Designing an antibody Fv against the bacterial UPF0349 protein AUC31_04210

Target, UPF0349 protein AUC31_04210: MNPIIEFCMSNLANGSEESFAKLEQDPNLDVLEYGCLSYCSQCAESLFALVNGEIVEADTPEELTKKIYEFIEENPLF

Starting Fv, with heavy (HC) and light (LC) chains each numbered sequentially: VH: EVQLVQSGAEVKKPGASVKVSCKASGYNFTNRIVHWVRQAPGQGLEWIGGILAALDSKVYRRKFQGRVTMTADTSTSTVYMELSSLRSEDTAVYYCARQGILGMFDVWGQGTLVTVSS VL: DVQVTQSPSSLSASVGDRVTITCRSSQSLQTRSRYILLSWYLHKPGKAPQLLIYEASNRFSGVPDRFSGSGSGTDFTLTISSLQPEDFATYYCMQAKYDERTFGQGTKVEIK

Computed backbone of the complex, before any changes:
Amino acid sequence: MNPIIEFCMSNLANGSEESFAKLEQDPNLDVLEYGCLSYCSQCAESLFALVNGEIVEADTPEELTKKIYEFIEENPLF
Amino acid sequence: EVQLVQSGAEVKKPGASVKVSCKASGYNFTNRIVHWVRQAPGQGLEWIGGILAALDSKVYRRKFQGRVTMTADTSTSTVYMELSSLRSEDTAVYYCARQGILGMFDVWGQGTLVTVSS
Amino acid sequence: DVQVTQSPSSLSASVGDRVTITCRSSQSLQTRSRYILLSWYLHKPGKAPQLLIYEASNRFSGVPDRFSGSGSGTDFTLTISSLQPEDFATYYCMQAKYDERTFGQGTKVEIK
Repeated sequence: MNPIIEFCMSNLANGSEESFAKLEQDPNLDVLEYGCLSYCSQCAESLFALVNGEIVEADTPEELTKKIYEFIEENPLF
Repeated sequence: EVQLVQSGAEVKKPGASVKVSCKASGYNFTNRIVHWVRQAPGQGLEWIGGILAALDSKVYRRKFQGRVTMTADTSTSTVYMELSSLRSEDTAVYYCARQGILGMFDVWGQGTLVTVSS
Repeated sequence: DVQVTQSPSSLSASVGDRVTITCRSSQSLQTRSRYILLSWYLHKPGKAPQLLIYEASNRFSGVPDRFSGSGSGTDFTLTISSLQPEDFATYYCMQAKYDERTFGQGTKVEIK
């Protein structure tokens, strides 16, 4: 089962789109976006995604992508 | 082992408040959304709201807005749901549940019976 | 608001029967990336609900293979291929595409 990376639509608009686009190109990841979680009312202060249901935060899209790959490596599914 | 363990049953009078706790173990609870769901006698499951402690973010079902408050204590890995201005129709079993992937609820607490009676 | 409606509200069945429960959403539960945010739960009195199926058709870990889910868009089905004594319970679908989670009203499966 591929890691599942979930982006909130509002956070994408605030700056995480570049991370989404890069991760979407990786065939070993399942990357999706879905409707506003209202949690994103706080997301103007950071970028984030859910990795297998767990939040990963960063200040830039480059750092978000790096932290997501690090999280996957440190938390393998199998 | 991932567990959610809830506080014990409560009996309250109308107009009072109740605060139910949900202690998480076996995972980093601040990084996952915790939801609250209730079931009144003879009724189906009803979502109340959710909290993501890492962002200090809360979403409440519109019906409960103004009466419900959800908080987290990271030092004890515990989430709380407080429901105020209790009415008899708030009598229900209250569950906490952890959000897994794709919005599903993969781990549930054992439930807390709250009885509101005059 | 997204409405989720189950059918039937209740049914009576015998051990060994094939049981089919439907769930219909007032709006599509597919994301732009074509993931389906619909899950199924089993609930017995005095117990916590249990996750059975996520993403419409994926069986959760430890769930017997007699449980299967199907559907897309707005129409979904849970099937129990051969009902067992432990399967008498109330079943709920839940949508998770929107923040305000919505459960179906439940389908009570009774013996006989």

Every structure and every effect on binding described here was computed, not measured.

1. HC K58L in CDR-H2 and LC R32M in CDR-L1 together left predicted binding unchanged, so the starting design remained the parent. HC 58 only grazed the target with either side chain. LC R32 had rested against target E33, and methionine hydrogen bonded to that residue through its backbone, which needs no particular side chain.

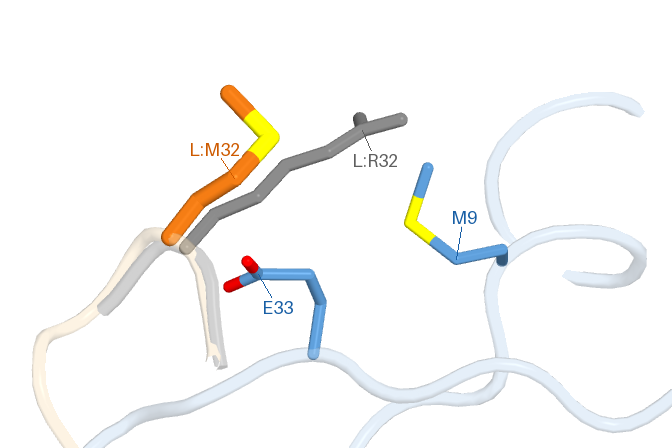
LC R32M near target M9 and E33, with the old side chain in gray, the new one in orange and target residues in blue. Here and below, any dashes link polar atoms that lie close in one sampled model; the text goes by what most predictions agree on, which may be fewer bonds.

2. HC I101Y in CDR-H3 with LC T31Y in CDR-L1 gave a large predicted loss and was dropped. HC I101 had sat against target I4 and N52, while LC T31 skimmed target L32, E33 and Y34. The variant could not be placed reliably on the target. Crowding by either new ring is plausible, but only a guess.

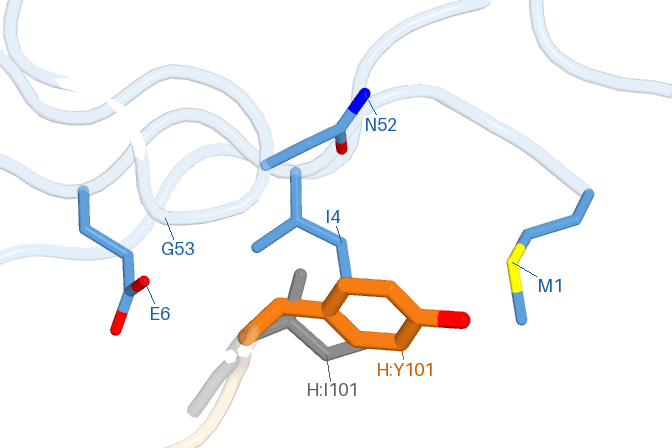
HC I101Y with target M1, I4, E6, N52 and G53.

3. HC S57D in CDR-H2 plus HC L102Q in CDR-H3 reduced predicted binding, and neither was kept. The aspartate lost serine's contact with target Y39, including a hydrogen bond to its backbone. Glutamine retained leucine's contact with target I4 and its main-chain bond to E6, but let go of target L32. Either loss could have been responsible.

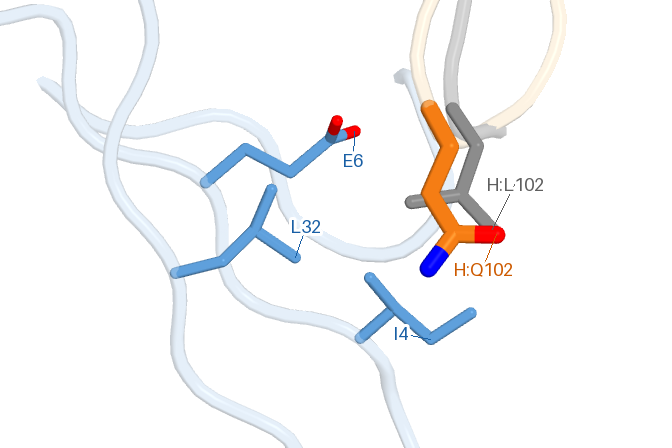
HC L102Q with target I4, E6 and L32.

4. LC S33D in CDR-L1 was predicted to be harmless, but did not displace the parent. Contact with target L32 persisted, and the hydrogen bond to target E33 now went to its backbone. The carboxylate also came close to the like charge of target E24, apparently at no net cost.

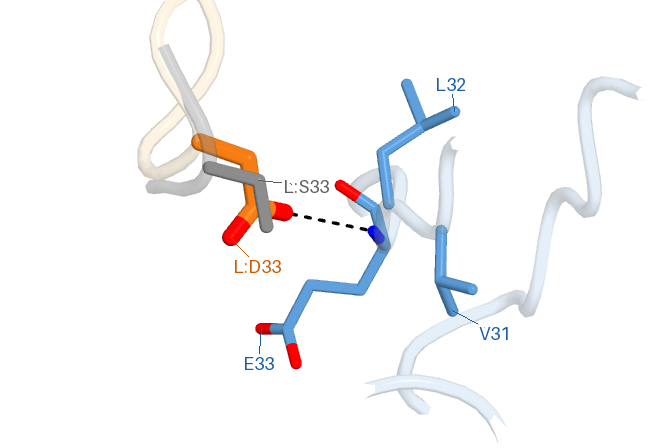
LC S33D beside target V31, L32 and E33.

5. HC L102N made the modelled interaction much weaker and was discarded. Leucine had lain against target I4 and L32, and with asparagine no trustworthy complex emerged. A short, polar amide is probably a poor partner for those two hydrophobic side chains.

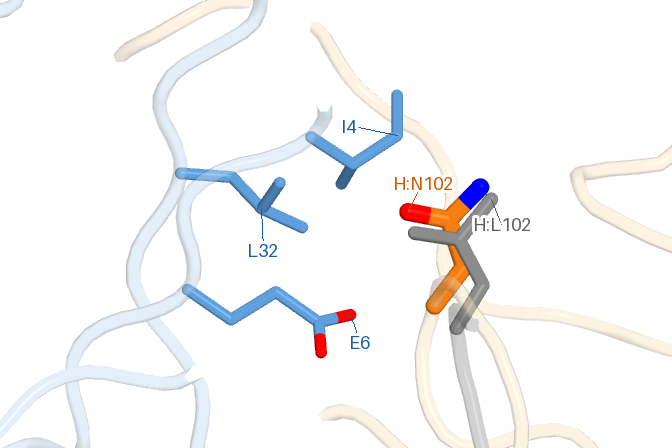
HC L102N with target I4, E6 and L32.

6. LC S33R was predicted to be harmful, so serine stayed. Arginine still touched target L32 and formed a salt bridge with target E24, but gave up the hydrogen bond to target E33. Exposed salt bridges often yield little, because both charges must shed water and a flexible side chain must be held still.

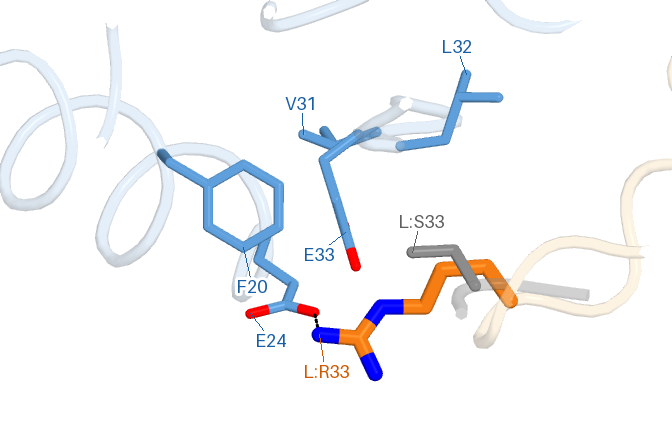
LC S33R among target F20, E24, V31, L32 and E33.

7. LC S33K reduced predicted binding and was set aside. Lysine also paired with target E24, while losing both the E33 bond and the L32 contact. Since aspartate had been tolerated, compact size seemed to matter more here than complementary charge.

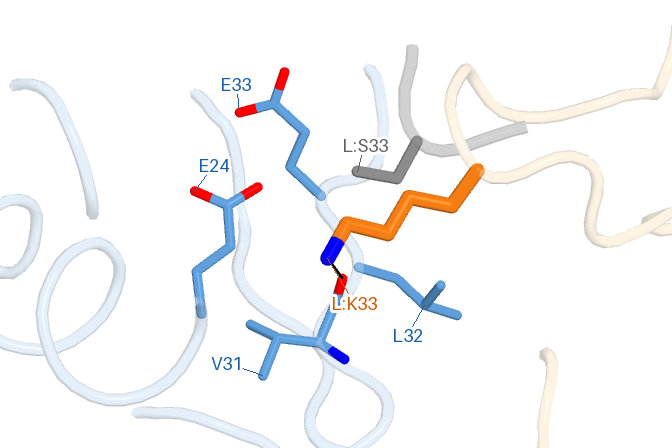
LC S33K beside target E24, V31, L32 and E33.

8. HC Q99L in CDR-H3 made no real difference to predicted binding and was not adopted. Both side chains lay at the fringe of target Y34 and L50, so there was probably little to lose. Elsewhere, HC I33 met target L50, while HC S57 stopped leaning on target Y39.

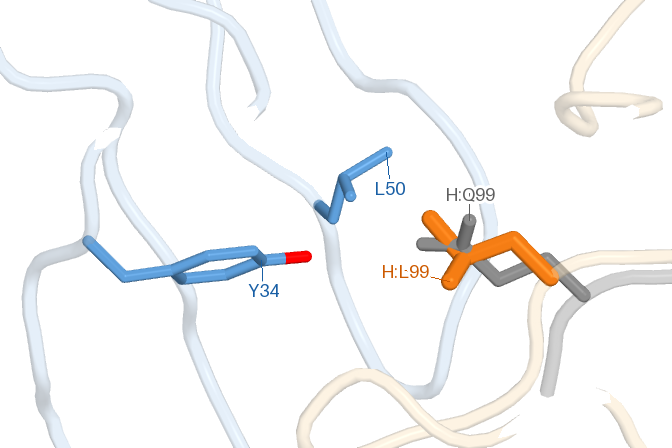
HC Q99L with target Y34 and L50.

9. LC K97F in CDR-L3 was a predicted gain and became the parent. Lysine had hardly reached target Y34 and G35, whereas phenylalanine settled against G35 and made a hydrogen bond with it, backbone to backbone. LC Y98 also met target G35, LC T31 met target E33, and HC R62 bonded to target Y39, although HC S57 and LC D99 lost contacts. Because the new bond at LC 97 used the main chain, the ring may have helped by reseating the loop.

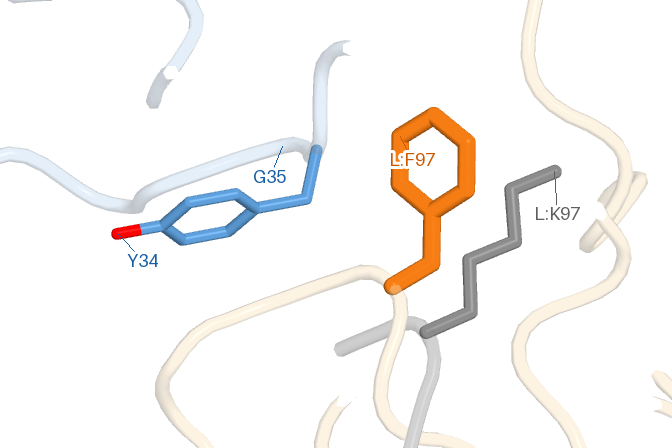
LC K97F beside target Y34 and G35.

10. LC R32S weakened the modelled interaction and was rejected. In this parent, arginine lay along target E33 and formed salt bridges with both E17 and E33. Serine offered only a hydrogen bond to E33, and the bond from HC R62 to target Y39 also went. Methionine had been tolerated in trial 1, so reach may have counted as well as charge.

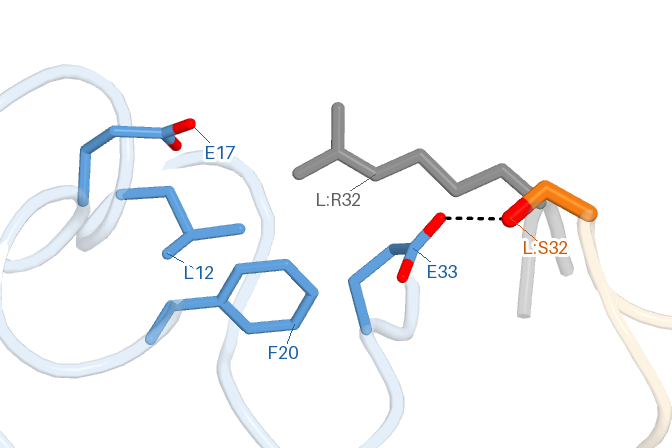
LC R32S with target L12, E17, F20 and E33.

11. HC I101G left the design less likely to bind, by the model, and isoleucine was retained. Without a side chain, the close fit against target I4 and N52 dwindled to glancing contact, and the Fv shifted on the target. The isoleucine probably helped anchor CDR-H3, and glycine may also have loosened the loop.

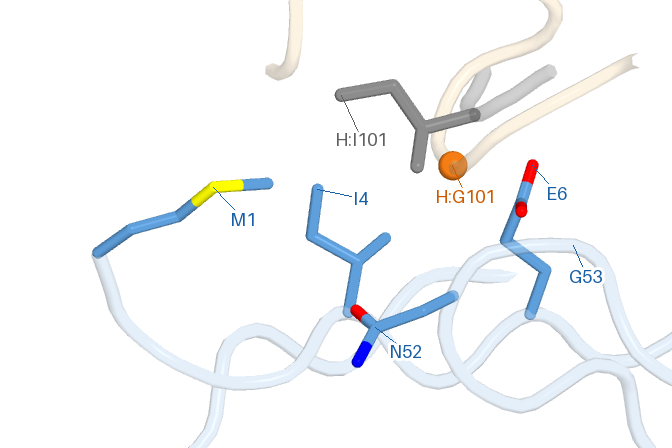
HC I101G with target M1, I4, E6, N52 and G53.

12. LC Y98F in CDR-L3 left predicted binding unchanged, and the parent stood. Either ring lay against target G35 and L37, which suggests that the hydroxyl contributed little.

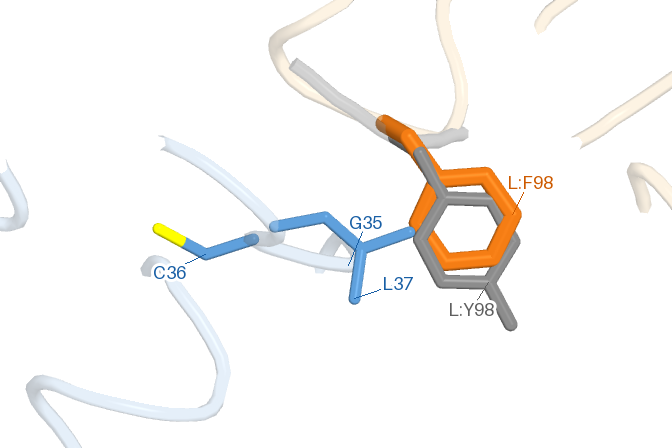
LC Y98F beside target G35, C36 and L37.

13. HC L102N, now on the parent carrying LC K97F, was a predicted loss and was not kept. This time the complex could be interpreted: the main-chain bond to target E6 survived, but the contacts with target I4 and L32 vanished. That points to hydrophobic contact as the leucine side chain's contribution.

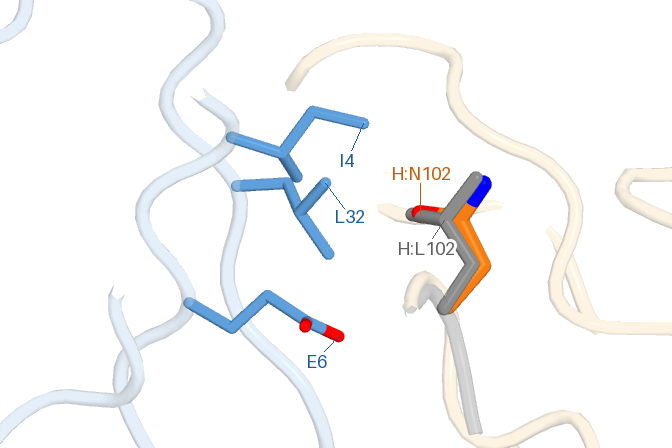
HC L102N near target I4, E6 and L32.

14. HC L102F with LC S33T improved predicted binding, and both edits passed into the new parent. Phenylalanine preserved the contacts with target I4, L32 and E6, offering a larger nonpolar surface. Threonine kept the bond that serine made in this background to the backbone of target V31, and traded target L32 and E33 for contact with F20 and E24. Some contacts disappeared elsewhere, including the salt bridge from LC R32 to target E33. Neither edit was tried alone, so the credit cannot be divided.

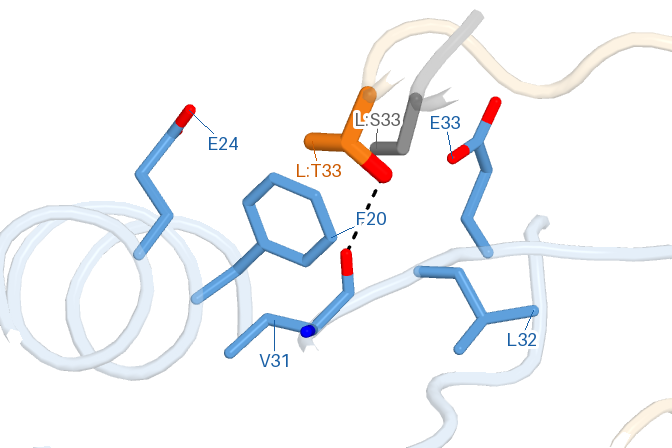
LC S33T among target F20, E24, V31, L32 and E33.

15. LC Y35F in CDR-L1 was predicted to be harmless and was not carried forward. The ring stayed against target D30 and L32 but could no longer hydrogen bond to D30. That bond was presumably worth little, or was offset by a new contact between LC D99 and target C36.

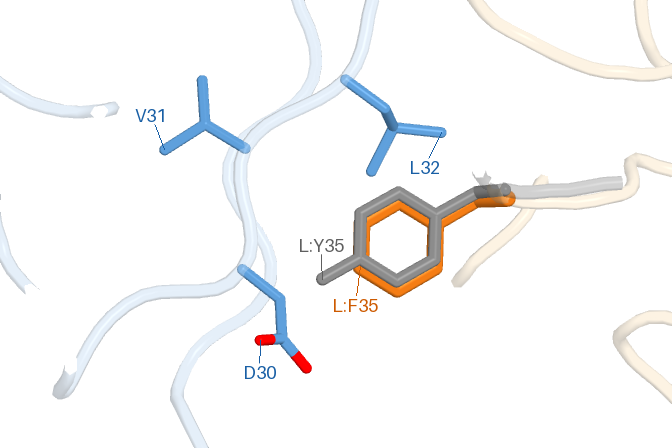
LC Y35F with target D30, V31 and L32.

16. HC R32Y in CDR-H1 strengthened the modelled interaction and joined the parent. Arginine had made a salt bridge with target E54 and a hydrogen bond to the backbone of target N52. Tyrosine gave those up, but still covered target G53 and E54 and hydrogen bonded to E54, as HC N31 now did too. A rigid ring may suit the flat surface at a glycine, with neutral donors enough to satisfy the glutamate.

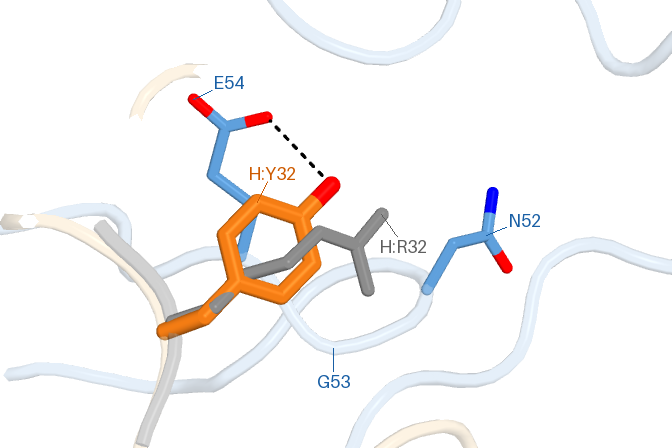
HC R32Y beside target N52, G53 and E54.

17. HC L52W in CDR-H2 with LC L37M in CDR-L1 sharply reduced predicted binding, so the parent stayed. Tryptophan reached target F48 and I55 but left target L37, which also lost contact with HC I33 and HC S57. Methionine held on to target L32 but not Y34. Disruption of the hydrophobic cluster around target L37 is a plausible cause, though the LC edit may have contributed.

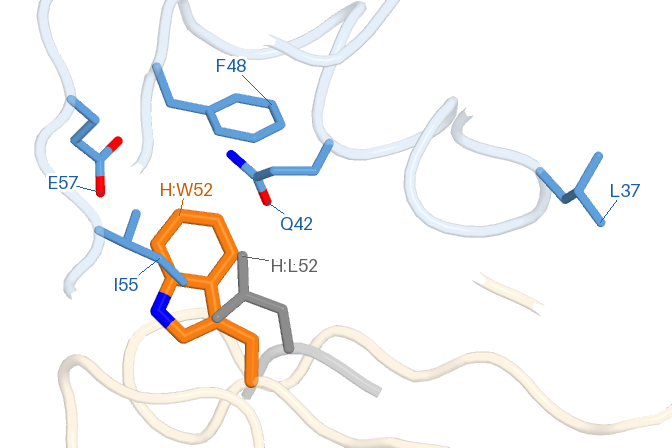
HC L52W with target L37, Q42, F48, I55 and E57.

18. LC R32S combined with LC L37F was predicted to be very harmful, and both were dropped. Serine hydrogen bonded to target E33 but lost the salt bridge to target E17 and the close fit along F20 and E33. Phenylalanine touched target L32 and Y34 as leucine had, while HC Q99 lost its bond to Y34. Trial 10 makes the serine a suspect, but it used a different parent, so the ring's share is unknown.

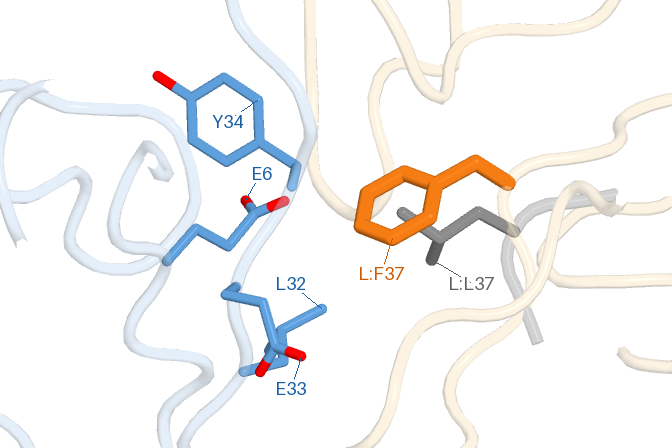
LC L37F near target E6, L32, E33 and Y34.

The best design came from trial 16 and carried HC R32Y, HC L102F, LC S33T and LC K97F. Its predicted binding was greatly improved over the start, and its interface was modelled with confidence.

Final Fv: VH: EVQLVQSGAEVKKPGASVKVSCKASGYNFTNYIVHWVRQAPGQGLEWIGGILAALDSKVYRRKFQGRVTMTADTSTSTVYMELSSLRSEDTAVYYCARQGIFGMFDVWGQGTLVTVSS VL: DVQVTQSPSSLSASVGDRVTITCRSSQSLQTRTRYILLSWYLHKPGKAPQLLIYEASNRFSGVPDRFSGSGSGTDFTLTISSLQPEDFATYYCMQAFYDERTFGQGTKVEIK

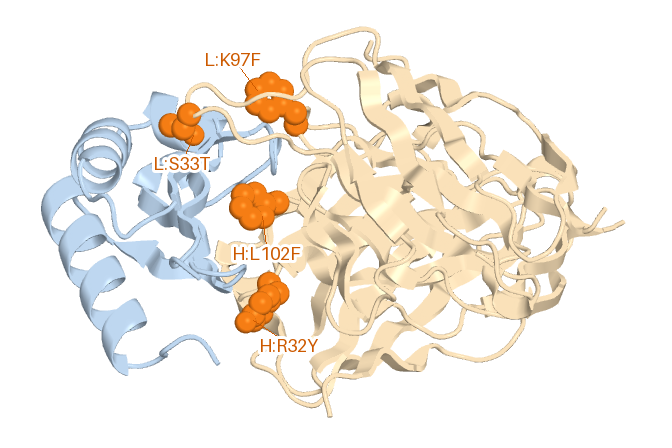
The whole final complex, with the target in pale blue, the binder in pale orange and the side chains that differ from the start as orange spheres.

For this target, the predictions favored hydrophobic side chains in CDR-H3: isoleucine at HC 101 against target I4 and N52, and leucine or phenylalanine at HC 102 against the target's strand residues I4 and L32. They preferred aromatics to the original basic residues at LC 97, beside target M9, Y34 and G35, and at HC 32, over target G53 and E54. In CDR-L1 they favored a long side chain at LC 32, where arginine reached target E17, F20 and E33, next to a compact one such as threonine at LC 33. The best model also kept target L37 surrounded by HC I33, L52, S57 and V59.

The predictions argued against glycine at HC 101, asparagine at HC 102, serine at LC 32 and long basic residues at LC 33, even though those formed a salt bridge with this acidic target. Larger rings at HC 52, HC 101, LC 31 and LC 37 also looked risky, although each was seen only alongside another edit.